Our target is a DUF982 domain-containing protein from Mesorhizobium. The site we are looking at is mostly helical and rich in acidic side chains, with two aromatic residues among them and a lysine and an arginine in a neighbouring loop.

Here is the target sequence: MNDRMFDNPVFVSEWKSLVQEIACLEDALEFLYEWPKNRRGPIYQTALRACQRAFDSGYPLSAARDAFAGFAKSANILEAVGTPPPWMLAPANHGGVAT

And here is our starting binder, a nanobody of 126 residues: EVQLVESGGGLVQPGGSLRLSCAASGFRFFLYTMYWVRQAPGKGLEWVATINTEGDETYYVDSVKGRFTISRDNAKKSLYLQMNSLRAEDTAVYYCARGGASIIRYPDLLSLIQYRGQGTLVTVSS

Predicted structure:
Amino acid sequence: MNDRMFDNPVFVSEWKSLVQEIACLEDALEFLYEWPKNRRGPIYQTALRACQRAFDSGYPLSAARDAFAGFAKSANILEAVGTPPPWMLAPANHGGVAT
Amino acid sequence: EVQLVESGGGLVQPGGSLRLSCAASGFRFFLYTMYWVRQAPGKGLEWVATINTEGDETYYVDSVKGRFTISRDNAKKSLYLQMNSLRAEDTAVYYCARGGASIIRYPDLLSLIQYRGQGTLVTVSS
Repeated sequence: MNDRMFDNPVFVSEWKSLVQEIACLEDALEFLYEWPKNRRGPIYQTALRACQRAFDSGYPLSAARDAFAGFAKSANILEAVGTPPPWMLAPANHGGVAT
Repeated sequence: EVQLVESGGGLVQPGGSLRLSCAASGFRFFLYTMYWVRQAPGKGLEWVATINTEGDETYYVDSVKGRFTISRDNAKKSLYLQMNSLRAEDTAVYYCARGGASIIRYPDLLSLIQYRGQGTLVTVSS
């Protein structure tokens, strides 16, 4: 099994929620597939396509990570500061969204 | 470890129905397009149906259109094939197979062999 880890995780949070760590390509795709369909604009589509291409082929993992971060910024959910303290991170979850 | 386990095969008369199931484990099921493929006795592998990751885009080989329906339940990590109006030529071992993140209407069958189950036998005979 290949996790396709990002060199630098993307950290995201929605208003008043815990910060989620997006550490790999699979985490990014999971987050994108759970994003509300009525909020899937062009920047979302660019991020989804980049992540899918990296998943299926040799598209650069760093480019997919950056496209996802661009989506997160456009959706106003990107945490721009450094690695959050552990108490701010959402815990790992068996059946939930990516942690 | 990636596992796909098919079930629901059996003996059925022409015109009958069967519902196949495929239980997935060992991977994040919802990230992958899924396929049903089949192999009739003495024949090569044939693509039957495709479903995208979210379940809202499907494709079928012409010989089963209108009779078979592929579906998935991502919460249960399960793939299904509802087979109606079965015919003798539908007799085959049916496999579920894991694809990639992007939907491919006509998948490369050799790549699907690596991530398919052991199959479930469907026999359509009077």

Every structure and binding effect here is computed, not measured. Numbering runs sequentially along each chain and follows no antibody scheme. Both partners have an Asp56, so watch whose is meant.

We begin in CDR2, with arginine in place of Glu54, which rests on target Tyr33 and pairs with target Arg40. This candidate is predicted to bind far more weakly than the starting design, our baseline until something beats it. It finds no reliable pose, probably because attraction to Arg40 has become repulsion.

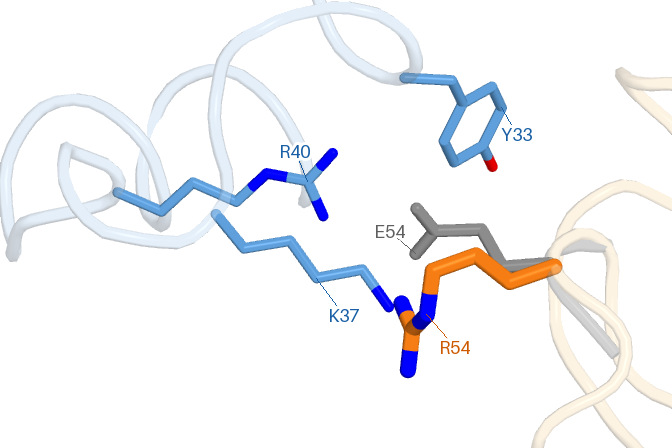
Arginine (orange) in place of Glu54 (gray) is laid onto the earlier pose, beside target Tyr33, Lys37 and Arg40 (blue). The close-ups each come from a single predicted structure, whose polar contacts are dashed; only those that persist from model to model count as bonds in the text.

In CDR3, take threonine in place of Ser102, which hydrogen-bonds to target Asp56 through backbone and side chain. Carrying threonine, the binder is predicted to form a stronger interaction, and this becomes the baseline. The same bonds persist, so the contacts don't explain the gain; perhaps the branched side chain steadies the loop.

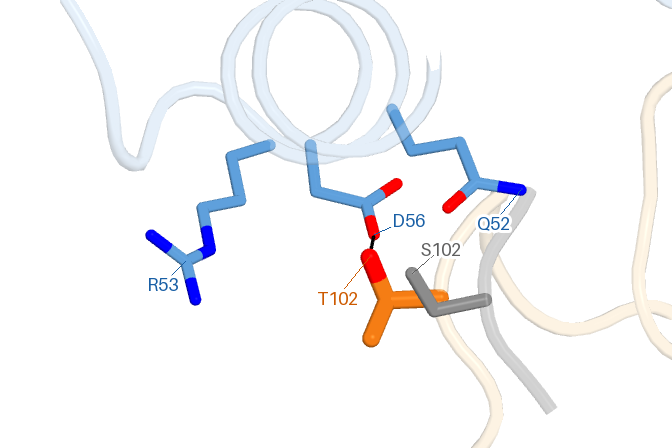
Threonine in place of Ser102 is shown with target Gln52, Arg53 and Asp56.

Next door comes phenylalanine in place of Ala101, which nestles against target Gln52 and Phe55 while its backbone bonds to target Asp56. The prediction is greatly weakened binding. No convincing pose emerges, suggesting that a ring cannot fit where the methyl sits.

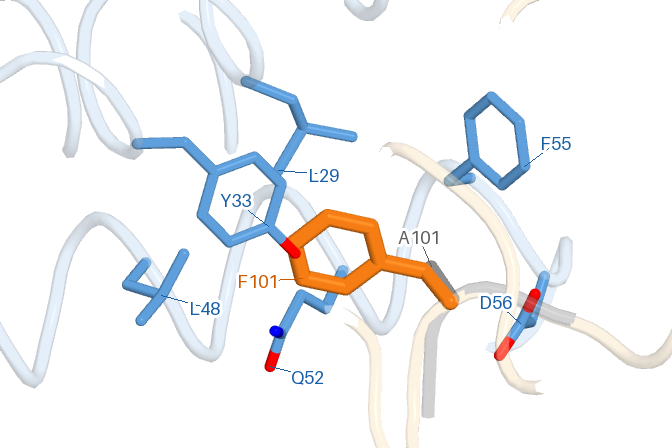
Phenylalanine in place of Ala101 is laid onto the earlier pose, among target Leu29, Tyr33, Leu48, Gln52, Phe55 and Asp56.

What about arginine in place of Gly100, a CDR3 residue that only grazes target Asp56? The computed effect is strongly unfavorable, with no dependable pose. Although the charges are complementary, the loop may need glycine's small size or backbone freedom.

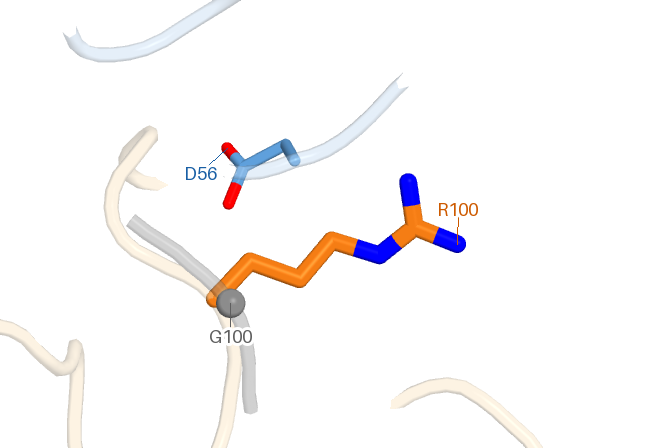
Arginine in place of Gly100 appears beside target Asp56.

Over in CDR1, we have asparagine in place of Arg28, which lies against target Glu26 and forms salt bridges with Asp27 and Glu30. Predicted affinity goes down. Asparagine merely brushes Glu30, and likely lacks both the reach and the charge for this acidic patch.

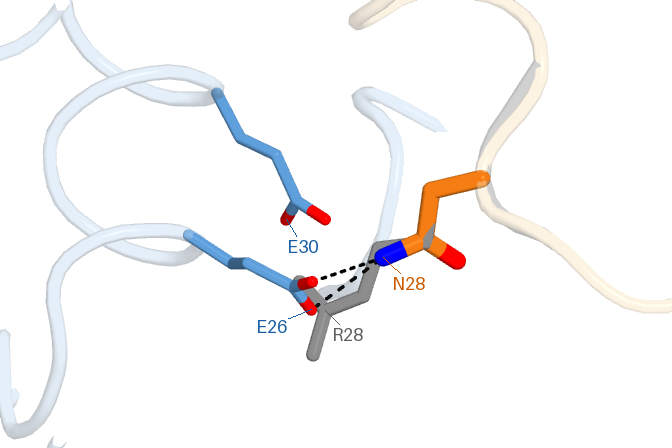
Asparagine in place of Arg28 is shown near target Glu26 and Glu30, with the old binder laid onto the new pose.

Now consider tyrosine in place of Gly100, at the fringe of target Asp56. Against the baseline, this candidate ranks far lower for predicted binding and cannot be placed with confidence. Since tyrosine is neutral, bulk or lost flexibility seems a better explanation at this position than charge.

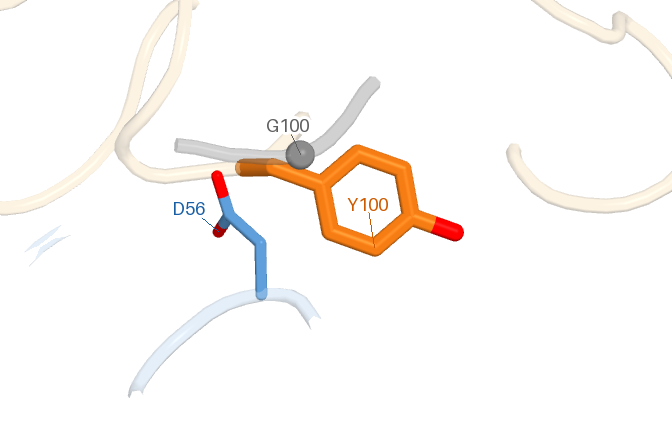
Tyrosine in place of Gly100 appears with target Asp56.

Our next replacement is methionine in place of Thr53, a CDR2 residue that both leans on target Tyr33 and hydrogen-bonds to it. We can expect weaker binding than the baseline's. Methionine still touches the ring but loses the bond, and binder Leu31 loses contact with target Tyr33 and Phe55. Those losses apparently outweigh new links from binder Arg28 to target Glu26 and from binder Asn74 to Tyr33.

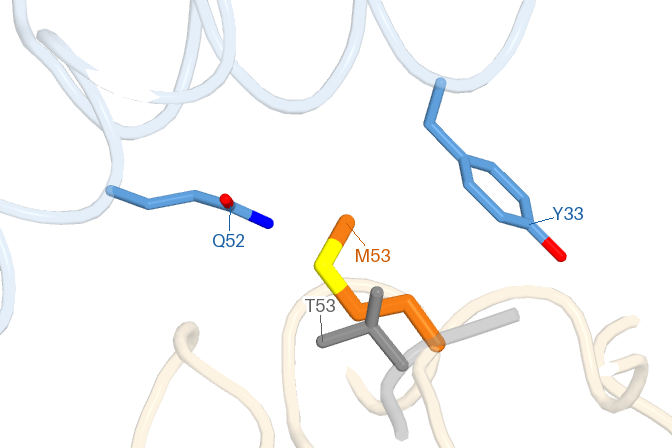
Methionine in place of Thr53 is drawn with target Tyr33 and Gln52.

Back in CDR1, take glutamate in place of Tyr32, which sits against target Phe55. With glutamate, the modelled interaction is far weaker, and no trustworthy pose remains. The likely cost is twofold: aromatic packing disappears, and a negative charge approaches an acidic surface.

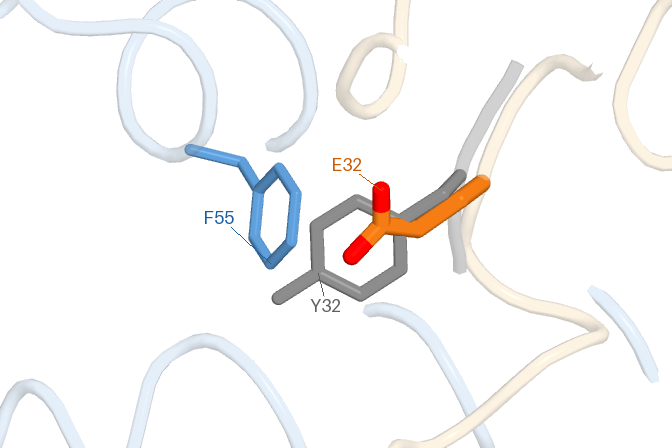
Glutamate in place of Tyr32 is shown beside target Phe55.

Then comes aspartate in place of Asn52, a CDR2 residue with no lasting target contact. The prediction is improved binding, so aspartate joins Thr102 in the baseline. It makes no steady contact either, but binder Asp56 regains a salt bridge to target Lys37 seen in the starting design. The benefit may be indirect, through the loop's shape or charge.

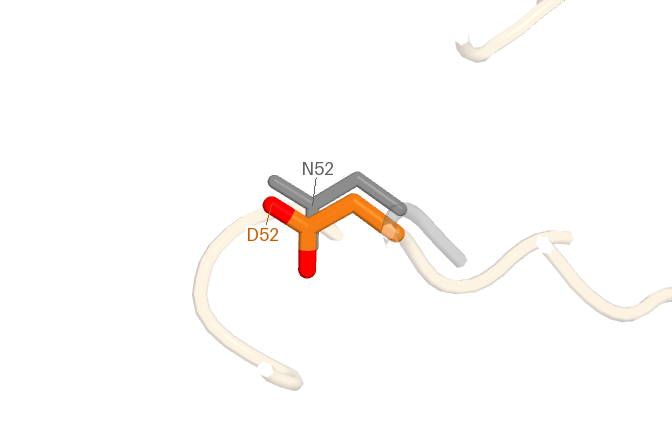
Aspartate in place of Asn52 is shown with no target residue near enough to draw.

Consider histidine in place of Ala101, the methyl against target Gln52 and Phe55. The effect on predicted binding is highly unfavorable. Histidine keeps alanine's contacts and adds packing and a hydrogen bond with target Tyr33, while binder Arg28 and Tyr32 gain bonds to target Glu26. But binder Leu31 leaves target Leu29, and binder Thr53 and Glu54 no longer pack against Tyr33. The ring seems to push the interface out of register.

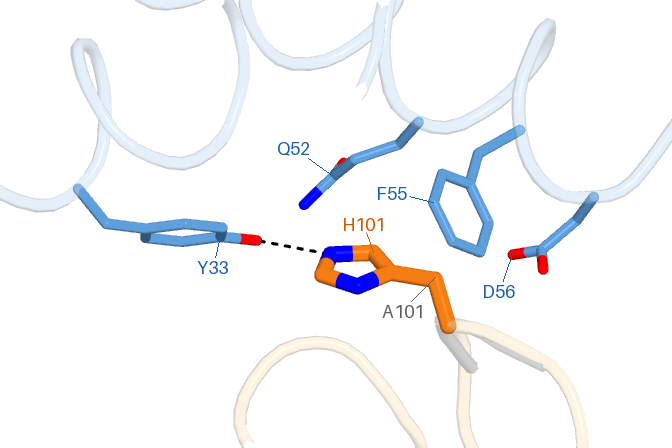
Histidine in place of Ala101 is shown among target Tyr33, Gln52, Phe55 and Asp56, with the old binder laid onto the new pose.

On the current baseline, we revisit arginine in place of Gly100, which still just skims target Asp56. Predicted affinity drops steeply. This time arginine does lie against that aspartate, but without a salt bridge, and presumably cannot make up for losing glycine's compactness or flexibility.

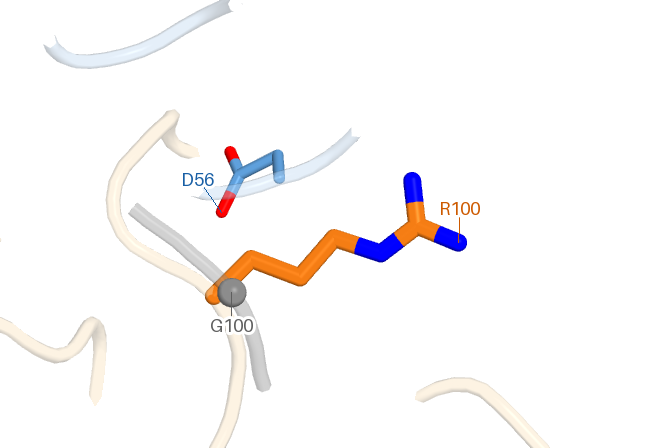
Arginine in place of Gly100 is drawn next to target Asp56.

Now for asparagine in place of the binder's own Asp56, the CDR2 partner of target Lys37. Compared with the baseline, it ranks lower for computed binding. Asparagine holds no stable contact, although binder Phe30 picks up target Tyr33. With the shape nearly unchanged, the missing charge is the probable cause.

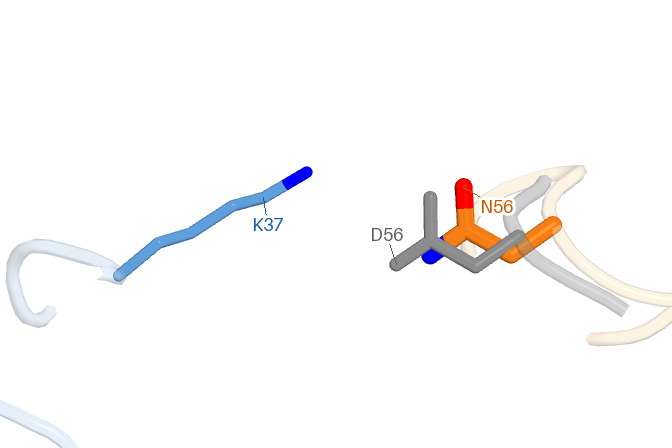
Asparagine in place of binder Asp56 appears with target Lys37.

Next is serine in place of Ala101, again facing target Gln52 and Phe55. This candidate is predicted to bind less tightly than the baseline. Serine preserves the contacts and adds hydrogen bonds to the target's Gln52 backbone and Asp56, so contacts alone don't explain it. Perhaps burying a hydroxyl in this snug spot costs more than those bonds return.

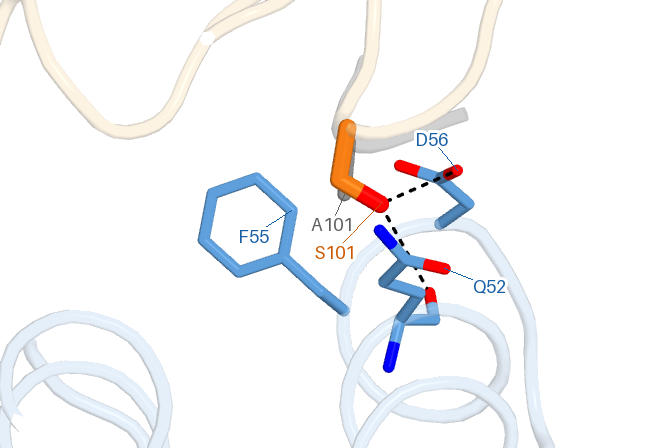
Serine in place of Ala101 is shown with target Gln52, Phe55 and Asp56.

In CDR1, we turn to arginine in place of Phe30, whose ring lies on target Glu30. Carrying arginine, the binder forms a stronger predicted interaction, and the baseline takes on this replacement too. Arginine keeps the packing and adds a salt bridge to target Glu34. Its long stem probably stands in for the ring while its tip supplies a complementary charge.

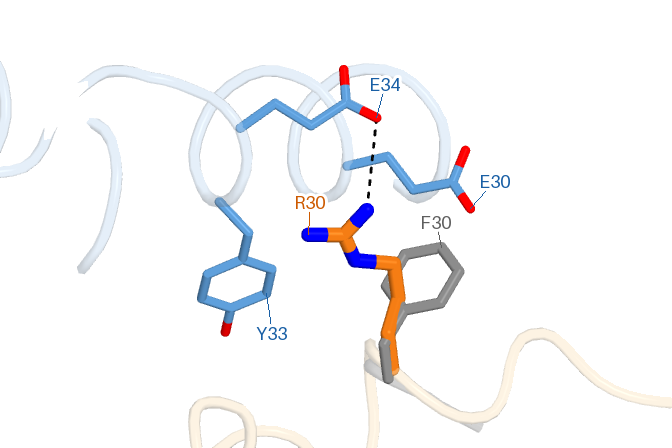
Arginine in place of Phe30 appears with target Glu30, Tyr33 and Glu34.

One position along, take histidine in place of Leu31, which fits among target Glu26, Leu29, Glu30 and Tyr33. Here the prediction is much weakened binding. Histidine trades packing against Glu30 for a hydrogen bond, and binder Arg30 gains contacts with Tyr33. However, binder Arg28 loses its bridge to Glu30, and binder Thr102 loses its packing against target Gln52. A flat, polar ring seems to fit poorly here, disturbing even distant contacts.

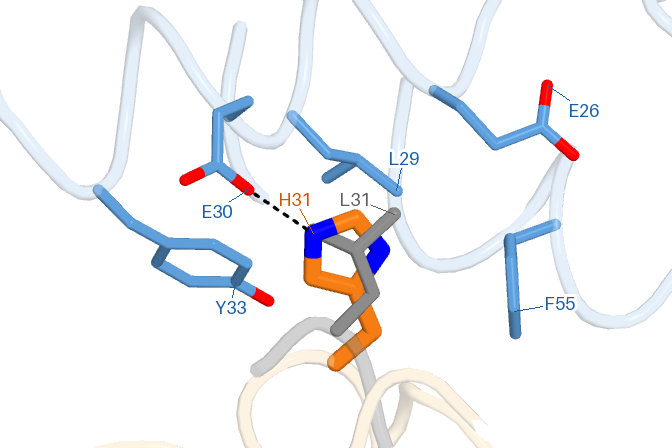
Histidine in place of Leu31 is drawn among target Glu26, Leu29, Glu30, Tyr33 and Phe55.

Now take tyrosine in place of Arg30, which lies along target Glu30 and pairs with Glu34. The modelled effect on binding is very unfavorable. Tyrosine touches Glu30 and hydrogen-bonds to it, but the Glu34 bridge is gone. Together with the phenylalanine comparison, this suggests that positive charge matters here.

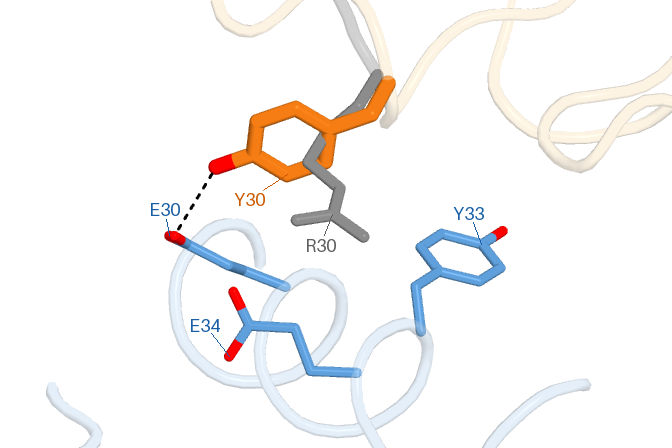
Tyrosine in place of Arg30 is shown beside target Glu30, Tyr33 and Glu34.

So the best design overall carries threonine in place of Ser102, aspartate in place of Asn52 and arginine in place of Phe30. It ranks far above the start for predicted binding, and its interface is modelled with confidence.

Here is its sequence: EVQLVESGGGLVQPGGSLRLSCAASGFRFRLYTMYWVRQAPGKGLEWVATIDTEGDETYYVDSVKGRFTISRDNAKKSLYLQMNSLRAEDTAVYYCARGGATIIRYPDLLSLIQYRGQGTLVTVSS

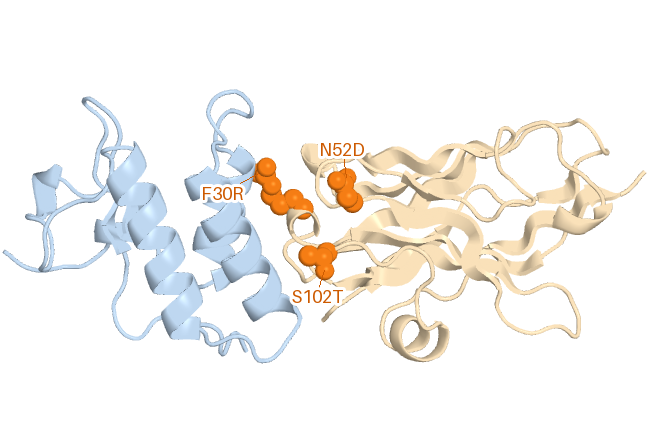
The whole complex shows the target in pale blue and the binder in pale orange, with side chains that differ from the start as orange spheres.

What, then, does this target want? In CDR1, the predictions favor long, positive side chains: Arg28 for target Asp27 and Glu30, and Arg30 for target Glu34. Beside them, they favor an aliphatic Leu31 against target Leu29 and Tyr33, and an aromatic Tyr32 against target Phe55.

In CDR2, the preferred charge flips. Binder Glu54 and Asp56 meet target Arg40 and Lys37, with binder Asp52 apparently helping indirectly and Thr53 offering a small hydrogen-bonding partner to target Tyr33. In CDR3, the predictions favor compact residues: Gly100, then Ala101 against target Gln52 and Phe55, then Thr102 touching Gln52 and bonding to target Asp56.

They argue against bulk at binder positions 100 and 101, against polar substitutes for Leu31 or Ala101, and against removing or reversing the paired charges. In these models, an extra hydrogen bond is a poor trade for the packing and salt bridges already in place.